A tryptophan sits on a helix of Coq4, a ubiquinone biosynthesis protein from Hymenobacter, amid a largely nonpolar patch. That patch is our site, and we approach it with a 70-residue minibinder. Every structure and outcome here is computed: a prediction of the interface, with no experiment behind it, decides how each design fares.

The target sequence: MHKDSPVALNAYQRLVRKIVAHAETSFLIPLFWWFYGARPSATPMLYLSGLPVGTLGRAVADGLHCHGFQLIPNYENHDLKHALLGYGMTPEEELRMQAFMLGNGNRSPTCFGALLFAVLMPELWANLLVHYRQGKLVSPVFRWSLVDYAAKDLENLRQEIGLYAARNQQKVRILQPLVASAVSIS

The starting binder: SLSLSDSLALFLEMLIDAANPDPYAKLEFAKKVKKYIERNFSGEGAKFLVESYEKLIARFKVQVEEHERQ

Modelled complex:
């Protein structure tokens, strides 16, 4: 807890986070649409908001609502991963999620494109490997669609894919050779 | 805390493993890149990159040894 308390960001780190946050809407989403199209979402926001508490779809809706976001056309499967995997919406959490998805099997240009921004955030580099290795151990979810999984129970899905076991295992194994160097884990 | 070169080695491991997870291929690729940097560059940045690759190579050697025990 105290080791993973947010350290105050310097001016460079704040600027980079703004650039990375802007890059999603100005570069990564348009790049995604270039390859995959901008079709309307198959699952409207009203439907997701009506699902029972504890379902994946309700968690997606609640997360978007909490941040004042709307479903972006053909991009709902990205929001699925935020809810399923428990990654927040900050630039650092986005990069952690993309590292996870790289390990999980996502080889899309947008995944690699997002991760190139990590070059600007060296404080994250070691942590990204942790999330990458977690993704390698979790059952493949990179091809899941929200329409197929929205009504399913979120905690059951997390257990079925082995999320918690993978997170516990990779925390310990990656850090053992680096214990003398004292690595922060968030 | 990790040094910057330790951190870069871990980031490079992620990228190289994603491209080709074969332990032997990763090790040979890292050796080739280190050699290329040593031959073509000599500044402080090159020394930092070589240091980072030395750490990466050490990590990949462990992975090769683990693979050979399986």
């Amino acid at each position: 807890m105290h080791k993973d308390s947010p350290v105050a960001l310097n001016a460079y780190q704040r600027l980079v986070r703004k650039i990375v946050a802007h890059a999603e809407t100005s570069f990564l989403i348009p790049l995604f649409w270039w390859f995959y199209g901008a079709r309307p979402s198959a699952t409207p926001m009203l439907y997701l908001s009506g699902l029972p508490v504890g379902t994946l779809g309700r968690a997606v809706a609640d997360g978007l609502h909490c941040h004042g976001f709307q479903l972006i056309p053909n991009y709902e499967n990205h929001d699925l991963k935020h809810a399923l995997l428990g990654y927040g919406m900050t630039p650092e959490e986005e990069l952690r999620m993309q590292a996870f998805m790289l390990g999980n099997g996502n080889r899309s240009p947008t995944c690699f494109g997002a991760l190139l921004f990590a070059v600007l955030m060296p404080e994250l580099w070691a942590n990204l490997l942790v999330h990458y290795r977690q993704g390698k151990l979790v059952s493949p979810v990179f091809r899941w669609s929200l329409v197929d999984y929205a009504a399913k129970d979120l905690e059951n899905l997390r257990q079925e894919i082995g999320l918690y076991a993978a997170r516990n295992q990779q925390k310990v194994r990656i850090l053992q050779p680096l214990v003398a160097s004292a690595v922060s884990i968030s | 805390s990790l040094s910057l070169s330790d951190s870069l080695a871990l980031f490079l491991e992620m990228l190289i493993d994603a491209a080709n997870p074969d332990p032997y291929a990763k090790l040979e690729f890292a050796k080739k890149v280190k050699k290329y940097i040593e031959r073509n560059f000599s500044g402080e940045g090159a020394k930092f990159l070589v240091e980072s690759y030395e750490k990466l190579i050490a990590r990949f050697k462990v992975q090769v040894e683990e693979h050979e025990r399986q």

The tryptophan is the target's W125. The binder's first helix runs from there past the target's L128 and L129 to Y132, R133 and K136. Each round makes replacements in the parent, meaning the best binder so far. Replaced residues always belong to the binder, and the partners they touch belong to the target.

We begin with S1N+L10I. S1 grazes A182, and L10 rests against A126 and L129. The variant is a far poorer predicted binder. N1 finds no steady partner, while I10 keeps leucine's neighbours, so the contacts explain little. Isoleucine branches close to the backbone and may suit this helix less well.

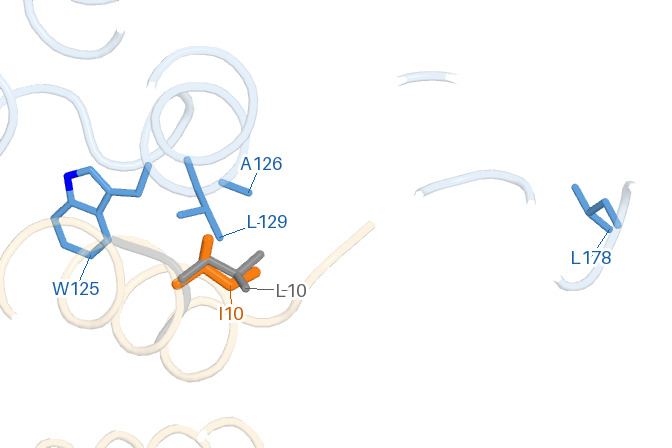
L10I near the target's A126 and L129, with the old side chain gray, the new one orange and target residues blue. Throughout, dashed lines are the polar contacts of just the one model drawn; the description keeps to bonds found in a majority of the models.

Next comes L2F+E13K+D17E+Q63N. L2 touches L178, and Q63 brushes R133. E13 lies against L129 and forms a salt bridge with R133, while D17 bridges to K136 and hydrogen-bonds to Y132. The result is a much poorer predicted binder, with no reliable placement on the target. Putting a positive lysine beside R133 is a plausible cause, though the other replacements may contribute.

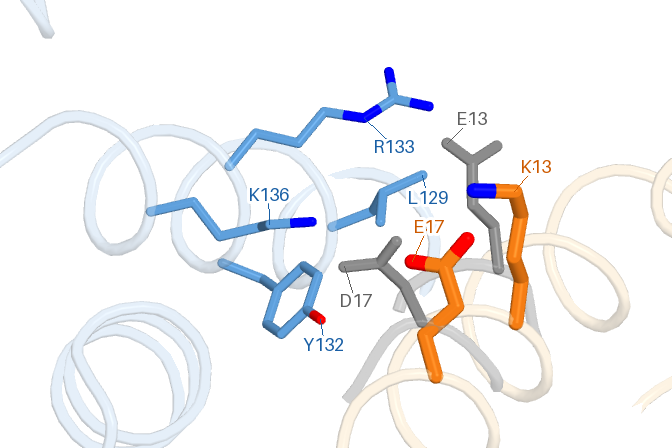
D17E and E13K with the target's Y132, R133 and K136.

In L10Y+A18Q, the leucine over A126 and L129 changes along with A18, which touches L102 and Y132 and hydrogen-bonds through the backbone to R107 and Y132. This too is a far poorer predicted binder. The model cannot dock it with confidence, perhaps because larger, more polar side chains fit these nonpolar spots badly.

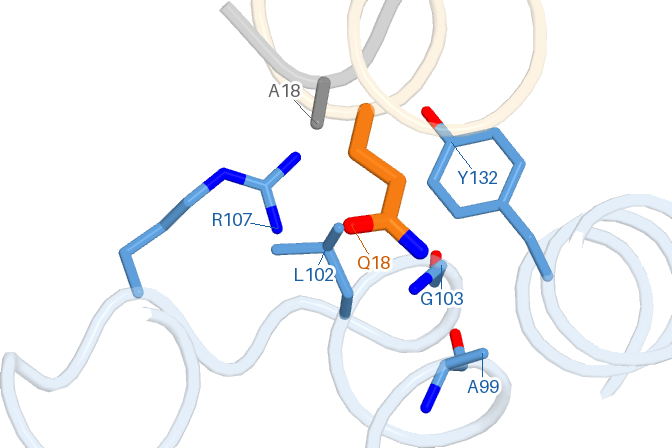
A18Q, overlaid on the parent's pose, near the target's L102, R107 and Y132.

S1L+L8M alters the terminal serine near A182 and a leucine leaning on W125. As a predicted binder, it is about level with the parent, which stays. L1 makes no lasting contact, M8 still meets W125, and the binder's L4 now settles against that ring too. Methionine seems an adequate substitute on this broad surface.

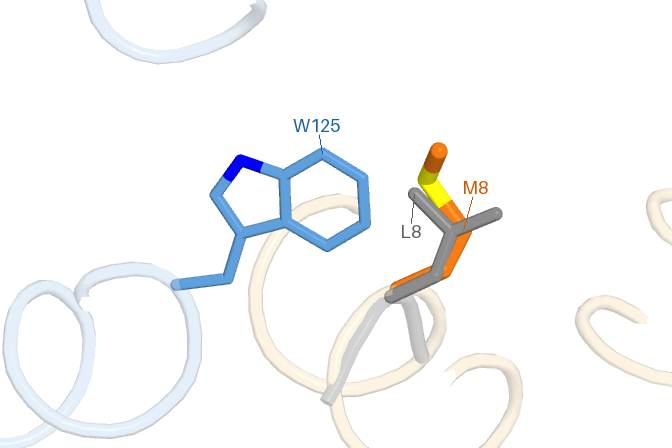
L8M beside the target's W125.

Now consider L4R+L10M+F11Y+A18V. L4 only skims P122 and W125, L10 covers A126 and L129, F11 nestles among A118, W125 and L128, and A18 faces L102 and Y132. We get a better predicted binder, and it becomes the parent.

R4 lies against P122 and W125, and M10 keeps leucine's partners. Y11 adds a hydrogen bond to the backbone of L115. V18 gives up the backbone bond to R107 but touches that residue and reaches F112. Fuller packing at both ends of the helix may explain the gain, but no single replacement can take the credit.

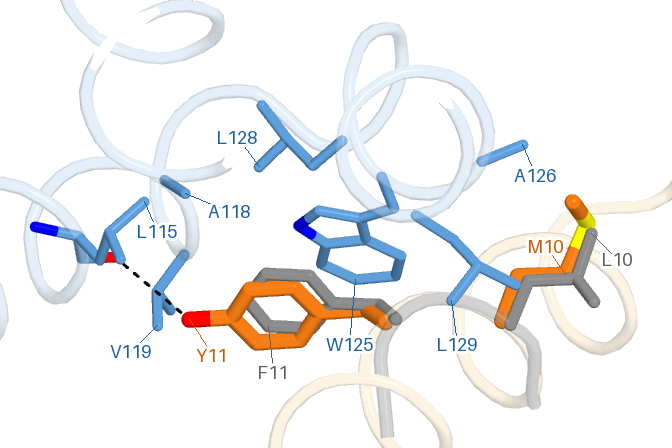
F11Y and L10M among the target's L115, A118, W125, A126 and L129.

From this parent we try R4M+S7L+P21S+E66D. R4 touches P122 and W125, S7 touches W125, and P21 and E66 graze K136 and R173, respectively. The variant is a much poorer predicted binder. L7 still meets W125 and S21 still skims K136, but M4 retains only P122 and D66 has no steady partner. The binder's Y11 also loses L128, and its M14 loses L102, suggesting that the helix sits less snugly.

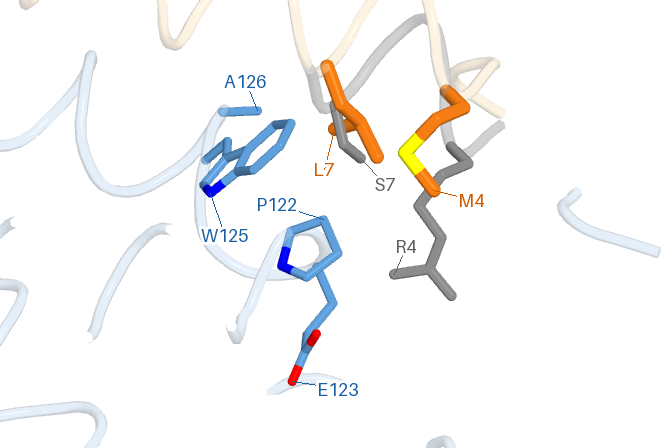
S7L and R4M near the target's P122 and W125.

E13L+E66M replaces two glutamates, one paired with R133 and the other just within reach of R173. Out comes a far poorer predicted binder, without a dependable pose. Leucine could suit L129 but cannot balance the charge on R133, so the lost salt bridge is the likelier cause.

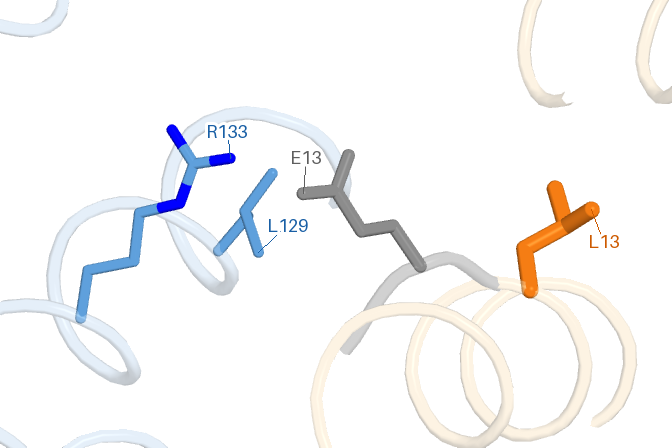
E13L, overlaid on the parent's pose, with the target's L129 and R133.

Then we have L2F+L8V+Y11H+E13D. L2 brushes A126, L8 leans on W125, Y11 sits between A118, W125 and L128, and E13 pairs with R133. It is a much poorer predicted binder, and its placement is uncertain. Valine and histidine offer less nonpolar surface, and aspartate keeps the charge but shortens its reach; any of these could matter.

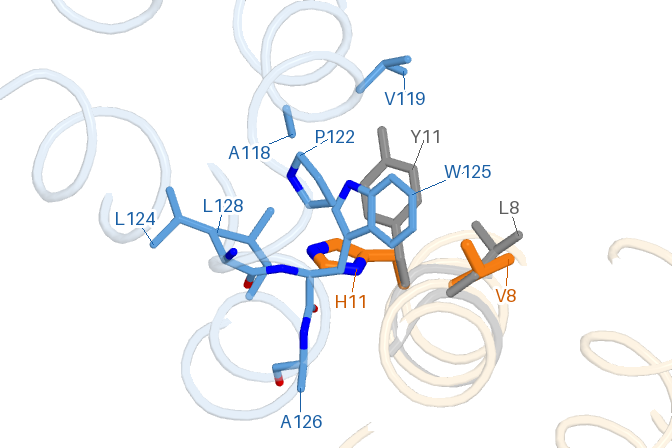
Y11H and L8V, overlaid on the parent's pose, near the target's A118, W125 and L128.

L8I+Y11L+V18L+Q63E changes two neighbours of W125, the valine among L102, R107, F112 and Y132, and the glutamine that skims R133. Here the design is a far poorer predicted binder, with no convincing complex. The replacements at 8, 11 and 18 are all hydrophobic, so shape may matter: leucine lacks a flat ring at 11 and could crowd position 18.

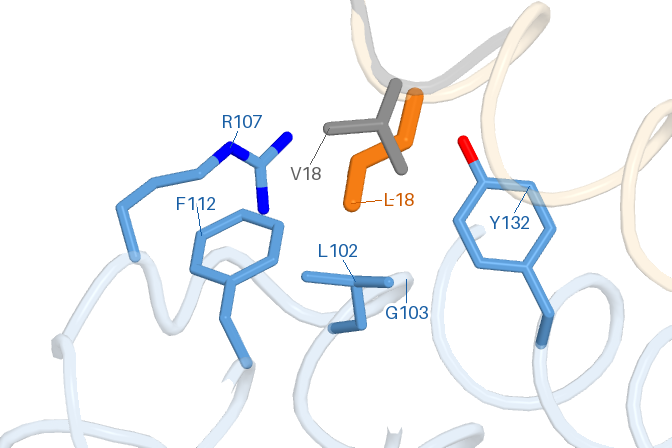
V18L, overlaid on the parent's pose, among the target's L102, R107, F112 and Y132.

R4L+Y11F restores two starting residues, removing the arginine over P122 and W125 and the hydroxyl that bonds to L115. The variant is neither a better nor a poorer predicted binder to any clear degree, so the parent stays. L4 makes only glancing contact, while F11 keeps A118, W125 and L128. The ring apparently matters more than its hydrogen bond.

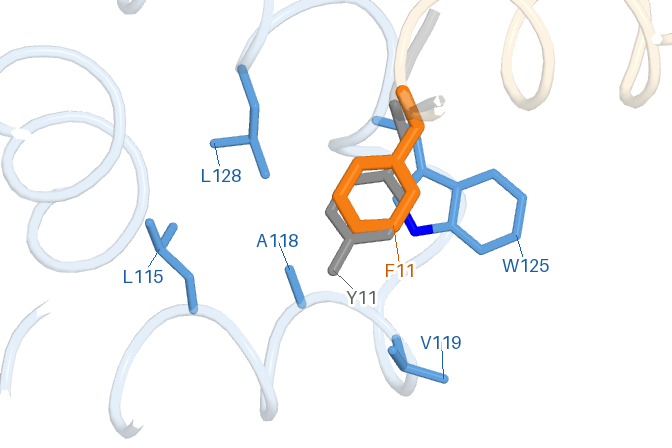
Y11F with the target's L115, A118, W125 and L128.

We turn to L2I+S7L+Y11I+M14Q. L2 grazes A126, S7 and Y11 both touch W125, and M14 stretches across L102, L128 and Y132. This gives a much poorer predicted binder that the model cannot place reliably. Losing the ring at 11 and putting an amide into the greasy surroundings of 14 are both reasonable suspects.

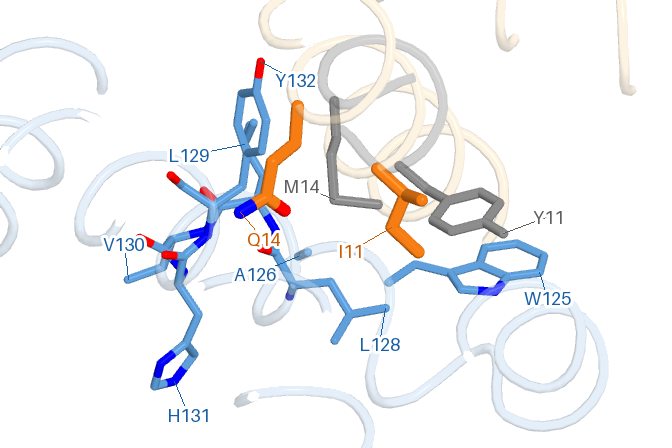
Y11I and M14Q, overlaid on the parent's pose, near the target's W125, L128 and Y132.

R4F+D17Q changes the arginine against P122 and W125 and the aspartate that holds Y132 and K136. The pair yields a far poorer predicted binder, lacking a trustworthy pose. Neutral glutamine cannot form the salt bridge to K136, though the bulky ring at 4 might also interfere.

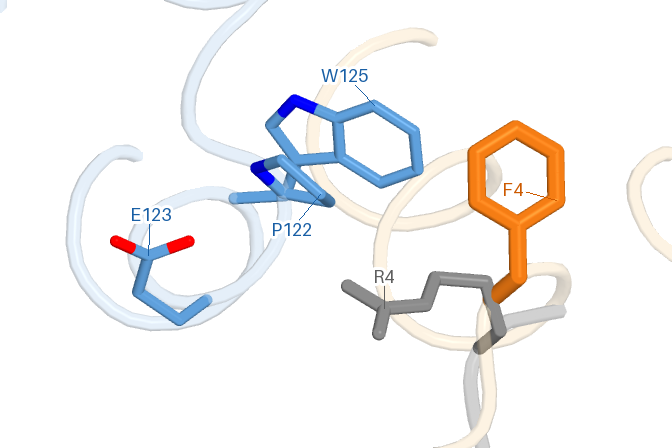
R4F, overlaid on the parent's pose, beside the target's P122 and W125.

In S7R+M10L+Y11F+V18A, S7 starts out against W125, M10 against A126 and L129, Y11 bonded to L115, and V18 reaching F112. The variant is a poorer predicted binder. R7, L10 and F11 keep their positions' packing partners, although the bond to L115 goes. A18 regains the backbone bond to R107 but loses F112. Since F11 was tolerated earlier, thinner packing at 18 is a candidate, with the changes at 7 and 10 also possible.

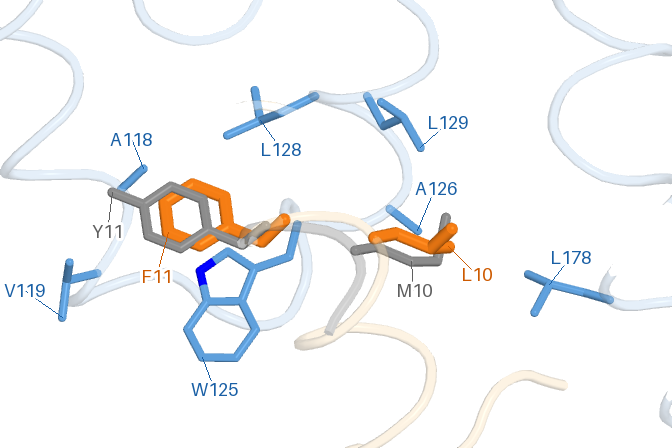
Y11F and M10L near the target's A118, W125, A126 and L129.

L8R+M10I+E13L+M14W runs along the helix, replacing L8 on W125, M10 on A126 and L129, E13 on R133, and M14 on L102, L128 and Y132. We obtain a much poorer predicted binder with no assured docking. I10 and L13 have each appeared in poorer variants already, and tryptophan may be too large for position 14.

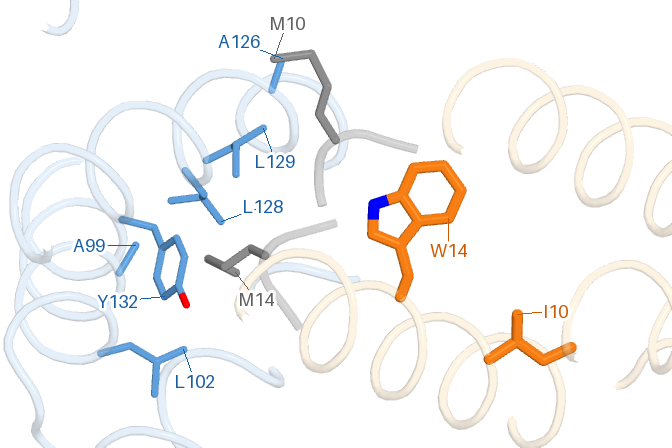
M14W and M10I, overlaid on the parent's pose, among the target's L102, A126, L129 and Y132.

Now take S7K+Y11F. S7 touches W125, and Y11 lies against A118, W125 and L128 while bonding to L115. This is a better predicted binder, and it becomes the parent. K7 rests on W125. F11 gives up the hydrogen bond and adds V119, while the binder's M14 loses L102.

Lysine's long chain and positive tip can both suit a tryptophan ring. Yet leucine and arginine at 7 appeared in poorer variants, so neither length nor charge guarantees a gain, and K7 is never tested without F11.

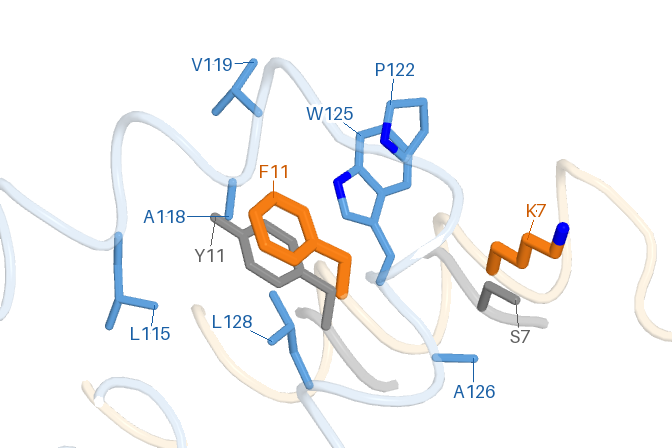
Y11F and S7K with the target's A118, V119, W125 and L128.

That design is the best overall, with a confidently modelled interface. It is a better predicted binder than the start and differs from it by L4R+S7K+L10M+A18V.

Its sequence: SLSRSDKLAMFLEMLIDVANPDPYAKLEFAKKVKKYIERNFSGEGAKFLVESYEKLIARFKVQVEEHERQ

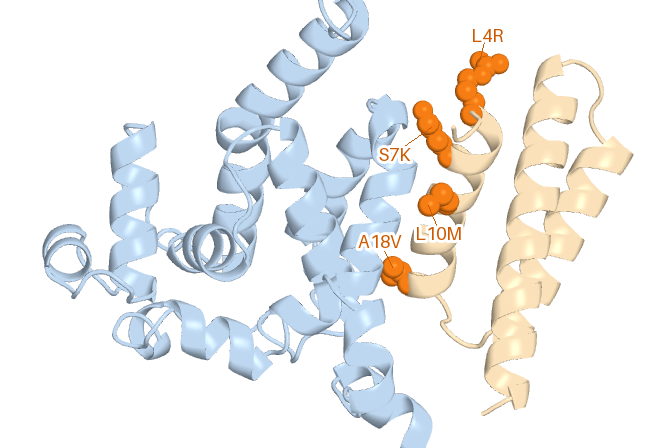
The final complex, with the target pale blue, the binder pale orange and side chains that differ from the start as orange spheres.

So what does this target want? The predictions favor one helix with a nonpolar face and an acidic edge. Around the target's W125, they favor lysine at binder position 7, leucine or methionine at 8, and phenylalanine or tyrosine at 11. Methionine at 10 covers the target's A126 and L129, methionine at 14 spans L128 and Y132, and valine at 18 reaches L102 and F112. The binder's E13 and D17 answer the target's R133 and K136.

The predictions disfavor variants that alter either acid, drop the six-membered ring at 11, put isoleucine or tyrosine at 10, make 14 polar or bulky, or enlarge 18 beyond valine. Because those replacements always came with others, treat each as a warning whose individual cost is unknown.